# Reading a minibinder's interface with a STAS domain

The target is a STAS domain-containing protein from Gammaproteobacteria: MSPSSNGLSGLGVSLIRVSDNQLAISGDMLFASATRLRSEGQKLIPGMADRISVDLSQVGRVGSVGISVLMCWLRMAQVLGKTLVFVNAPDDMLDVSRVSSLDTVIPFSS

The starting binder has 65 residues: SEIKKMFEQRIELAEKYKDKLSEKDYKAVIKFIKEEMEKDLDESAKLVVIEGIKDRIEILAERNN

The two are predicted to dock like this:
């Protein structure tokens, strides 16, 4: 099965299924892209492995709406009995998460 | 507005789950809701935030249960 994540074309963000257990985000996680980014992850996660990592190393700017997208995916994984972890988050994303007290909810890993 | 009512429903949801949340988590959720209600975001972005708030409450409530 080929990786695919094309519902985001023209929005300055990309979500790619790298493998059965790895997603990658690149670009800005701002309000304009957040709705589609959420939907694209919701389409991919159910068919993926029980343990999924989301590589955030290529994320640019992020707002609270972007962090809300990660929350949505985390809840879906929890309901499905899957483990979702977020790796290589840039410092700016960690800062936004801390301001909203979401750093204790979202399992960020280095 | 419809969006403001949806945020207010999230306040009510946090209150419903108050006994399953730490005081710190409850206060953080309420503060976040009030701040996000006042942001100048388009409505589709706010719907994402509104669902994220529900998800946050449910994740936290399940962890404490």
């Amino acid at each position: 099965m080929s990786p695919s994540s094309n519902g985001l074309s023209g929005l300055g963000v990309s979500l790619i299924r790298v493998s059965d257990n790895q997603l990658a985000i690149s670009g800005d996680m701002l309000f304009a892209s957040a709705t589609r980014l959420r939907s694209e992850g919701q389409k991919l996660i159910p068919g993926m492995a029980d343990r999924i990592s989301v590589d955030l190393s290529q994320v640019g700017r992020v707002g609270s709406v972007g962090i809300s997208v990660l929350m949505c995916w985390l809840r879906m994984a929890q309901v499905l009995g899957k483990t979702l972890v977020f790796v290589n988050a840039p410092d700016d994303m960690l800062d936004v998460s801390r301001v909203s007290s979401l750093d204790t909810v979202i399992p960020f890993s280095s | 507005s419809e969006i403001k009512k949806m945020f207010e429903q999230r306040i009510e949801l946090a209150e419903k789950y108050k006994d399953k949340l730490s005081e710190k988590d409850y206060k953080a959720v309420i503060k976040f809701i009030k701040e996000e209600m006042e942001k100048d975001l388009d409505e589709s972005a706010k719907l994402v935030v509104i669902e994220g708030i529900k998800d946050r409450i449910e994740i936290l409530a399940e962890r404490n249960n």

The site is largely helical. It offers hydrophobic side chains (F31, V65, M71, L74 and, in a loop, L102 and V105) alongside polar ones (T35, R38, S64, R75, Q78, S100). The binder meets it mainly with helix 3, helped by helix 2.

All structures and outcomes here come from computation, with nothing measured in a laboratory. Each candidate adds swaps to the working design, the best so far, and is compared with it. Swapped residues always belong to the binder.

## E58→K + E62→K

E58 forms a salt bridge with target R75, and E62 lies against target Q78. What happens when both charges are reversed?

Predicted affinity falls sharply, and no reliable pose emerges. Lysines near R75 plausibly replace attraction with repulsion.

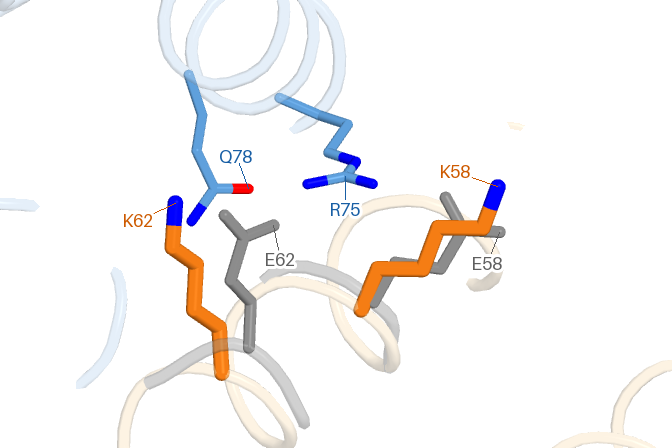
E58→K + E62→K overlaid on the earlier pose near R75 and Q78, with old side chains gray, new ones orange and target residues blue. Only one of the repeated predictions is pictured each time, with dashes for its possible hydrogen bonds; the text follows the consensus of the predictions, so the two can differ.

## E36→D + E58→A

E36 hydrogen-bonds to target S64. How does shortening it play out when E58, the partner of R75, becomes neutral?

Computed binding drops steeply, leaving the pose uncertain. Alanine cannot form the salt bridge, and aspartate may not reach S64.

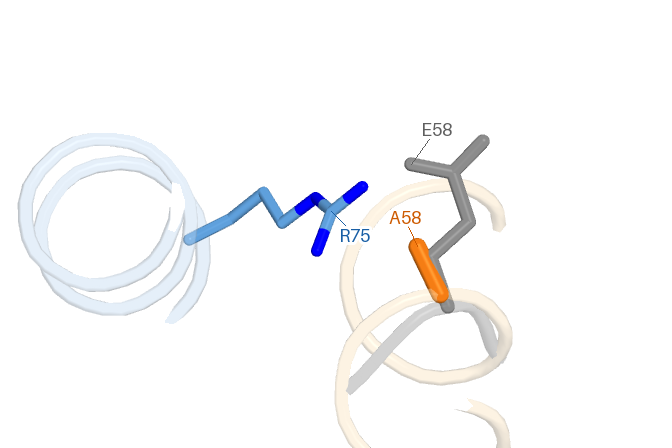
E58→A beside target R75.

## V48→A + E58→K

V48 rests on target V65. What follows from trimming it while reversing the charge that faces R75?

This candidate is predicted to bind much more weakly and cannot be placed confidently. Lost hydrophobic packing and charge repulsion are both possible causes.

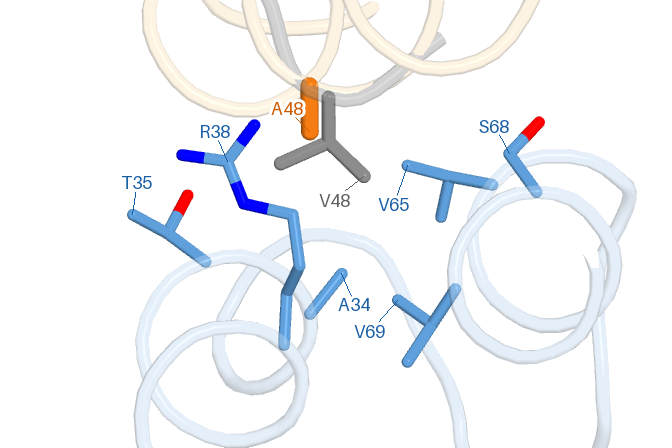
V48→A overlaid on the earlier pose near target A34, T35, R38, V65, S68 and V69.

## D42→Q + E62→N

Loop residue D42 grazes target F31, while E62 contacts Q78. How do neutral amides fare here?

Predicted binding is far weaker, with no dependable pose. The modest original contacts do not explain so large a loss.

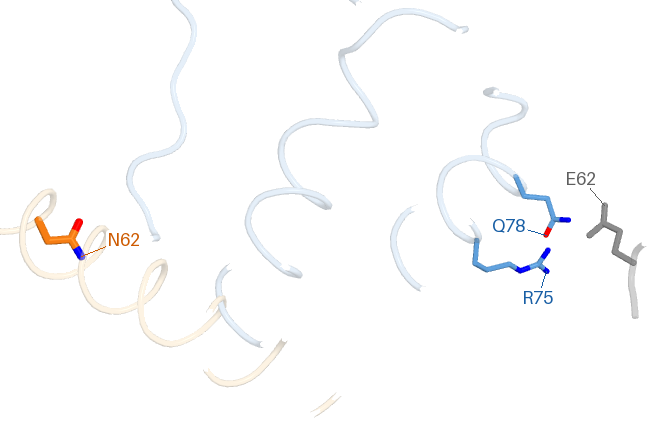
E62→N overlaid on the earlier pose near target R75 and Q78.

## D42→A + G52→F

G52 just brushes target S68 and M71, as D42 does F31. What does an aromatic ring at 52 do, alongside alanine at 42?

Computed binding goes down heavily, and the pose is unresolved. The ring may crowd a close approach between helices.

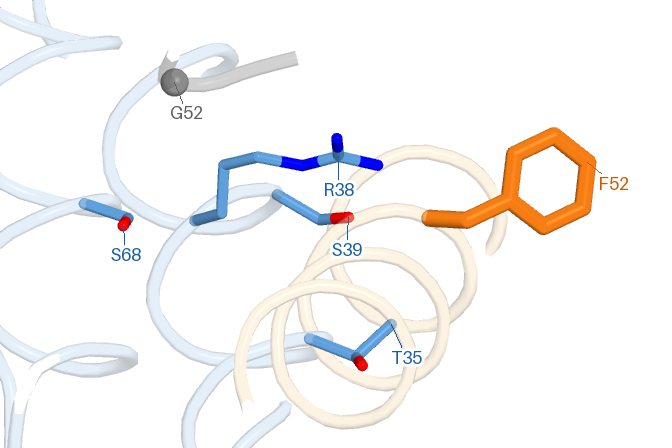
G52→F overlaid on the earlier pose near target T35, R38, S39 and S68.

## D42→A + G52→A

And if the glycine facing S68 and M71 gains only a methyl group, with the same swap beside F31?

Again predicted affinity falls a long way, without a trustworthy pose. Position 52 may have no spare room, although both candidates share D42→A, which could be responsible.

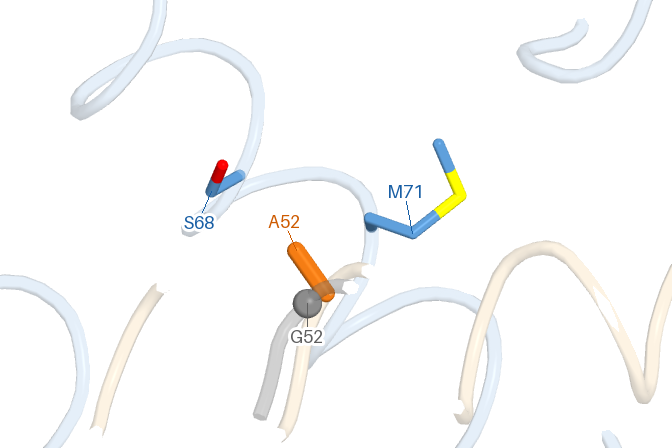
G52→A overlaid on the earlier pose near target S68 and M71.

## D55→S + E62→Y

D55 presses against target M71, C72 and R75, and E62 against Q78. What comes of a small serine and a large tyrosine?

Predicted binding is stronger, and this becomes the working design. S55 keeps M71 and R75, while Y62 only skims R75 and Q78. Binder E51 gains contact with C72, and binder R63 loses its packing on V105. Removing a charge beside M71 may help, but neither swap is tested alone.

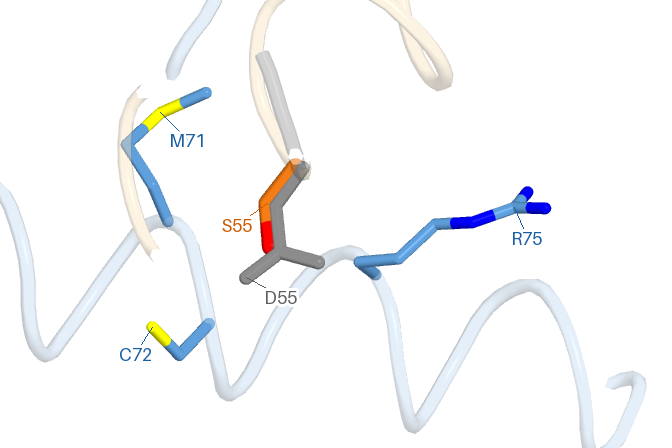
D55→S among target M71, C72 and R75.

## E36→A + A45→V + R56→Q + E58→D

E36 bonds to target S64, A45 touches F31, and E58 pairs with R75. R56 lies on M71 and L102 and hydrogen-bonds to the backbone of S100 and S101. What if all four change?

Computed binding goes down markedly, and no convincing pose remains. Several polar contacts are disturbed together, so the cause cannot be singled out.

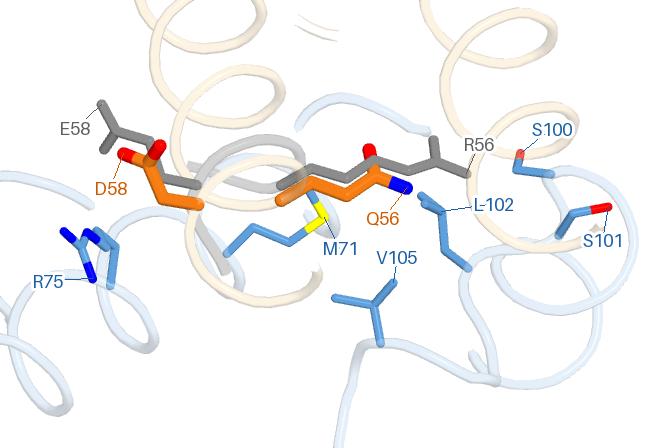
R56→Q + E58→D near target M71, R75, S100, S101, L102 and V105.

## Y17→L + D42→P + R56→L + A61→I

Y17 and A61 have no lasting target contact, D42 grazes F31, and R56 combines packing with its backbone hydrogen bonds. How does a more hydrophobic set compare?

The candidate is predicted to bind more tightly, so all four swaps carry forward. L56 gives up the hydrogen bonds but nestles against target M71, L102 and V105, and P42 packs against F31. L17 and I61 remain off the interface.

Elsewhere on the binder, F32 reaches M71 and L102, and K31 bonds to the backbone of V99, while L41 and E51 loosen from F31 and C72. Leucine probably suits this greasy patch, though the gain belongs to the whole set.

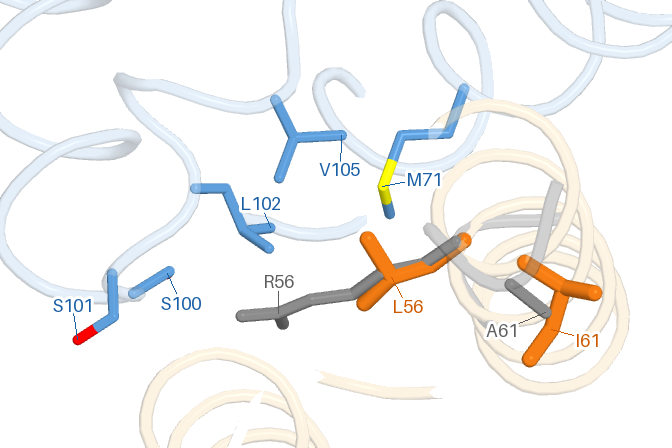
R56→L + A61→I with target M71, S100, S101, L102 and V105.

## K39→G + L41→K + L47→I + E51→N

K39 hydrogen-bonds to target S64. The others touch lightly: L41 at F31, L47 at R38, and E51 at R38 and C72. What does remodelling them do?

Predicted affinity holds about level, and the working design stays. G39 and I47 lose contact, while K41 settles on F31, N51 on R38 and binder F32 on S64. Gains and losses may cancel.

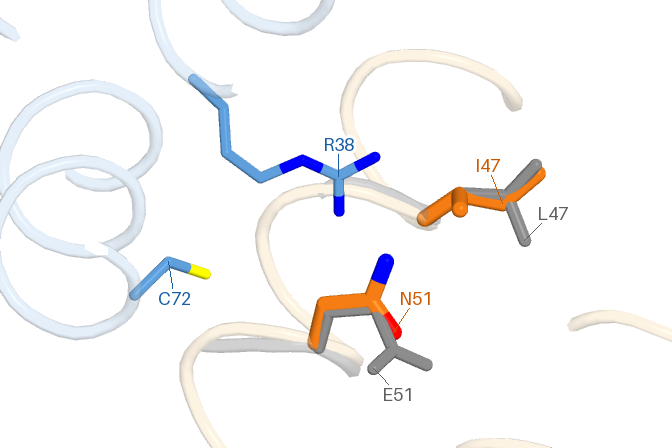
E51→N + L47→I near target R38 and C72.

## L41→M + S44→D

L41 barely reaches target F31, and S44 barely reaches T35. What do methionine and aspartate bring?

Predicted affinity rises, and both swaps join the working design. M41 packs against F31, while D44 still only brushes T35. Flexible methionine may fit the ring well, and aspartate may stabilize the start of helix 3.

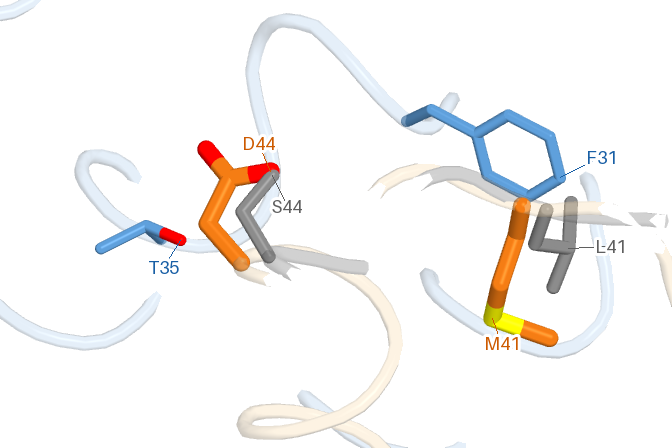
L41→M + S44→D beside target F31 and T35.

## V49→I + R63→Q

V49 sits on target V65. R63 lies against V105 and hydrogen-bonds to its backbone. What is the effect of isoleucine and glutamine?

Computed binding is essentially unchanged, so neither is kept. I49 retains V65, but Q63 only grazes V105. Binder I59 picks up M71, and K39 loses its bond to S64. The R63 hydrogen bond appears dispensable in this setting.

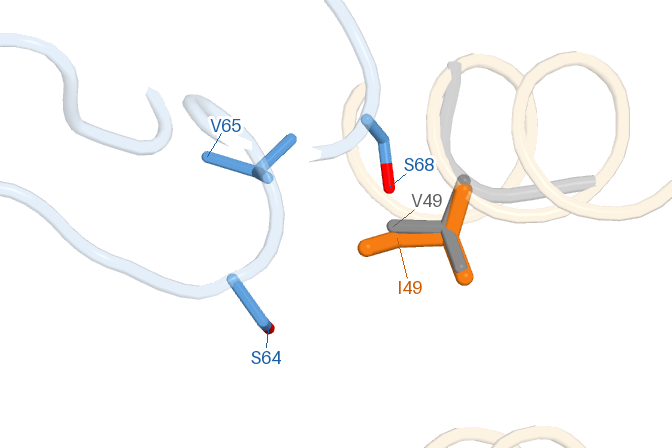
V49→I near target S64, V65 and S68.

## V49→Y + S55→F

V49 contacts target V65, and S55 contacts M71 and R75. How do aromatic rings fare at both?

Predicted binding is much weaker. Y49 does pack on F31, S64 and V65, hydrogen-bonding to the latter two, and F55 adds L74. Binder D44 and V48 also gain contacts. However, binder F32, E58 and I59 lose packing on M71, R75 and L74, respectively. The rings may wedge the interface out of position.

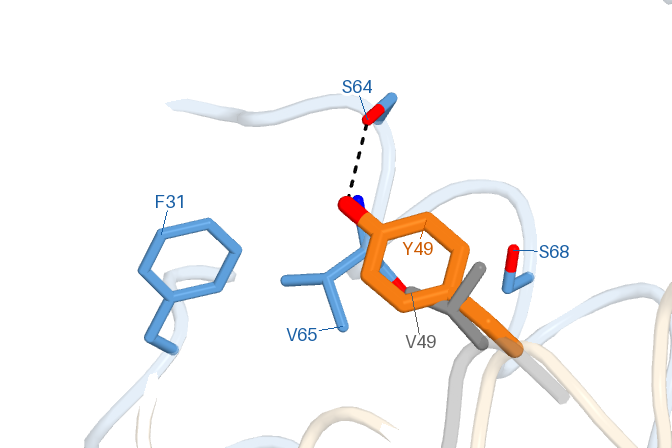
V49→Y among target F31, S64, V65 and S68.

## K18→R + M41→K + Y62→D + R63→Q

K18 makes no steady target contact. M41 rests on F31, Y62 now on Q78, and R63 holds V105. Where do these polar swaps lead?

Predicted affinity hardly moves, and the working design stands. K41 keeps F31, and D62 keeps Q78 while forming a salt bridge with R75. Q63 loosens from V105, binder K39 releases S64, and R18 stays clear of the target. The new bridge may merely offset the losses.

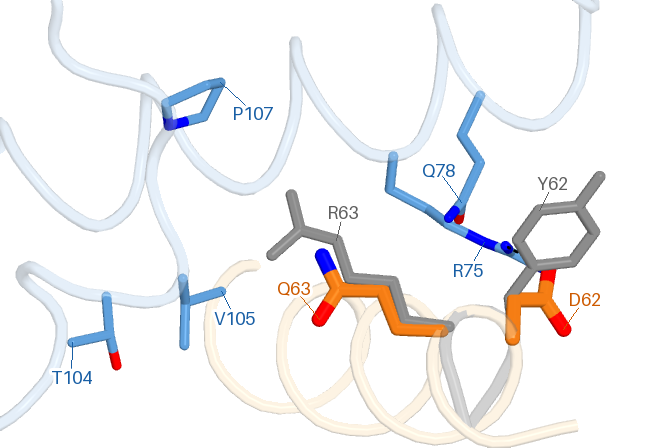
R63→Q + Y62→D near target R75, Q78, T104, V105 and P107.

## F32→W + D44→P

F32 fits against target M71, S100 and L102, and D44 brushes T35. What do a larger ring and a proline do?

This candidate is predicted to bind more weakly. W32 trades M71 for S68, while P44 still skims T35. Tryptophan may fit less well, or proline may alter the start of the helix.

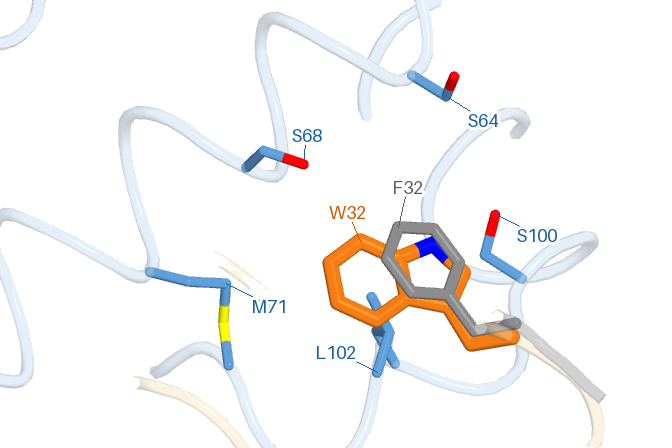
F32→W among target S64, S68, M71, S100 and L102.

## A28→Q + S55→H

A28 lightly touches target S101, and S55 lies against M71 and R75. What happens with larger polar side chains?

Computed binding goes down substantially. Q28 bonds to the S101 backbone and binder E51 regains C72, but H55 exchanges M71 for C72. As with phenylalanine, a ring at 55 may be too bulky.

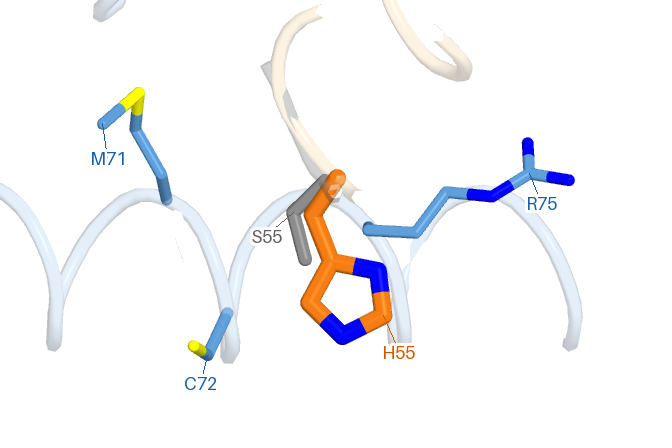
S55→H near target M71, C72 and R75.

## F32→N + D44→E + L47→R + E58→V

F32 covers target M71, S100 and L102, and E58 pairs with R75. D44 and L47 graze T35 and R38. How does this combination compare?

Predicted affinity falls. N32 barely reaches S100, V58 only skims R75 and Q78, and binder R63 loses its hydrogen bond. E44 packs on T35, binder E51 meets C72, and R47 still grazes R38. Losing the ring and the salt bridge probably outweighs the additions.

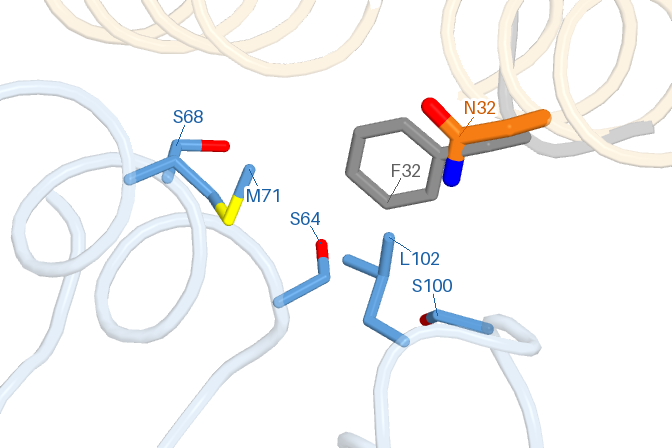
F32→N near target S64, S68, M71, S100 and L102.

## What this target wants

The best design carries Y17→L + L41→M + D42→P + S44→D + D55→S + R56→L + A61→I + E62→Y: SEIKKMFEQRIELAEKLKDKLSEKDYKAVIKFIKEEMEKDMPEDAKLVVIEGIKSLIEILIYRNN

It is predicted to bind far more tightly than the start, with a confidently modelled interface.

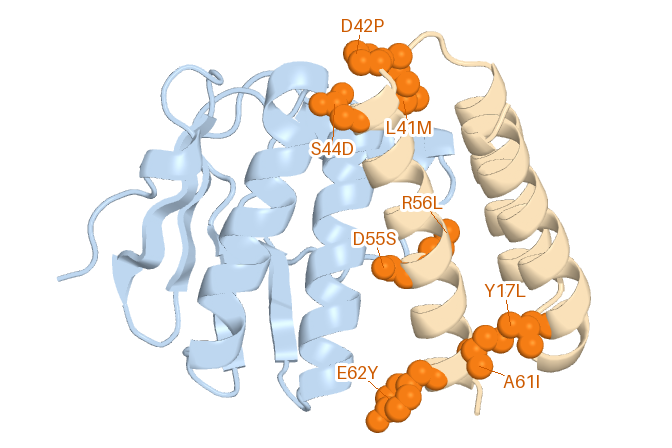
The final complex, with the target pale blue, the binder pale orange and side chains that differ from the start as orange spheres.

The predictions favor a snug hydrophobic core, though swaps came in groups and individual roles are inferred. Binder F32 and L56 cover target M71 and L102, with I59 on L74 and L60 on V105. Binder V48 and a valine or isoleucine at 49 meet V65, while M41, P42 and A45 surround target F31.

Among polar contacts, they favor keeping E58 opposite target R75 and E36 opposite S64, since every candidate altering either has weaker predicted binding. Binder positions 41 and 63 look more forgiving, and 62 accommodates tyrosine or aspartate.

The predictions also favor small residues at 52 and 55, namely glycine and serine. They argue against rings at 49, 52 or 55, lysine at 58 facing R75, and replacing F32, even when a candidate makes new contacts elsewhere.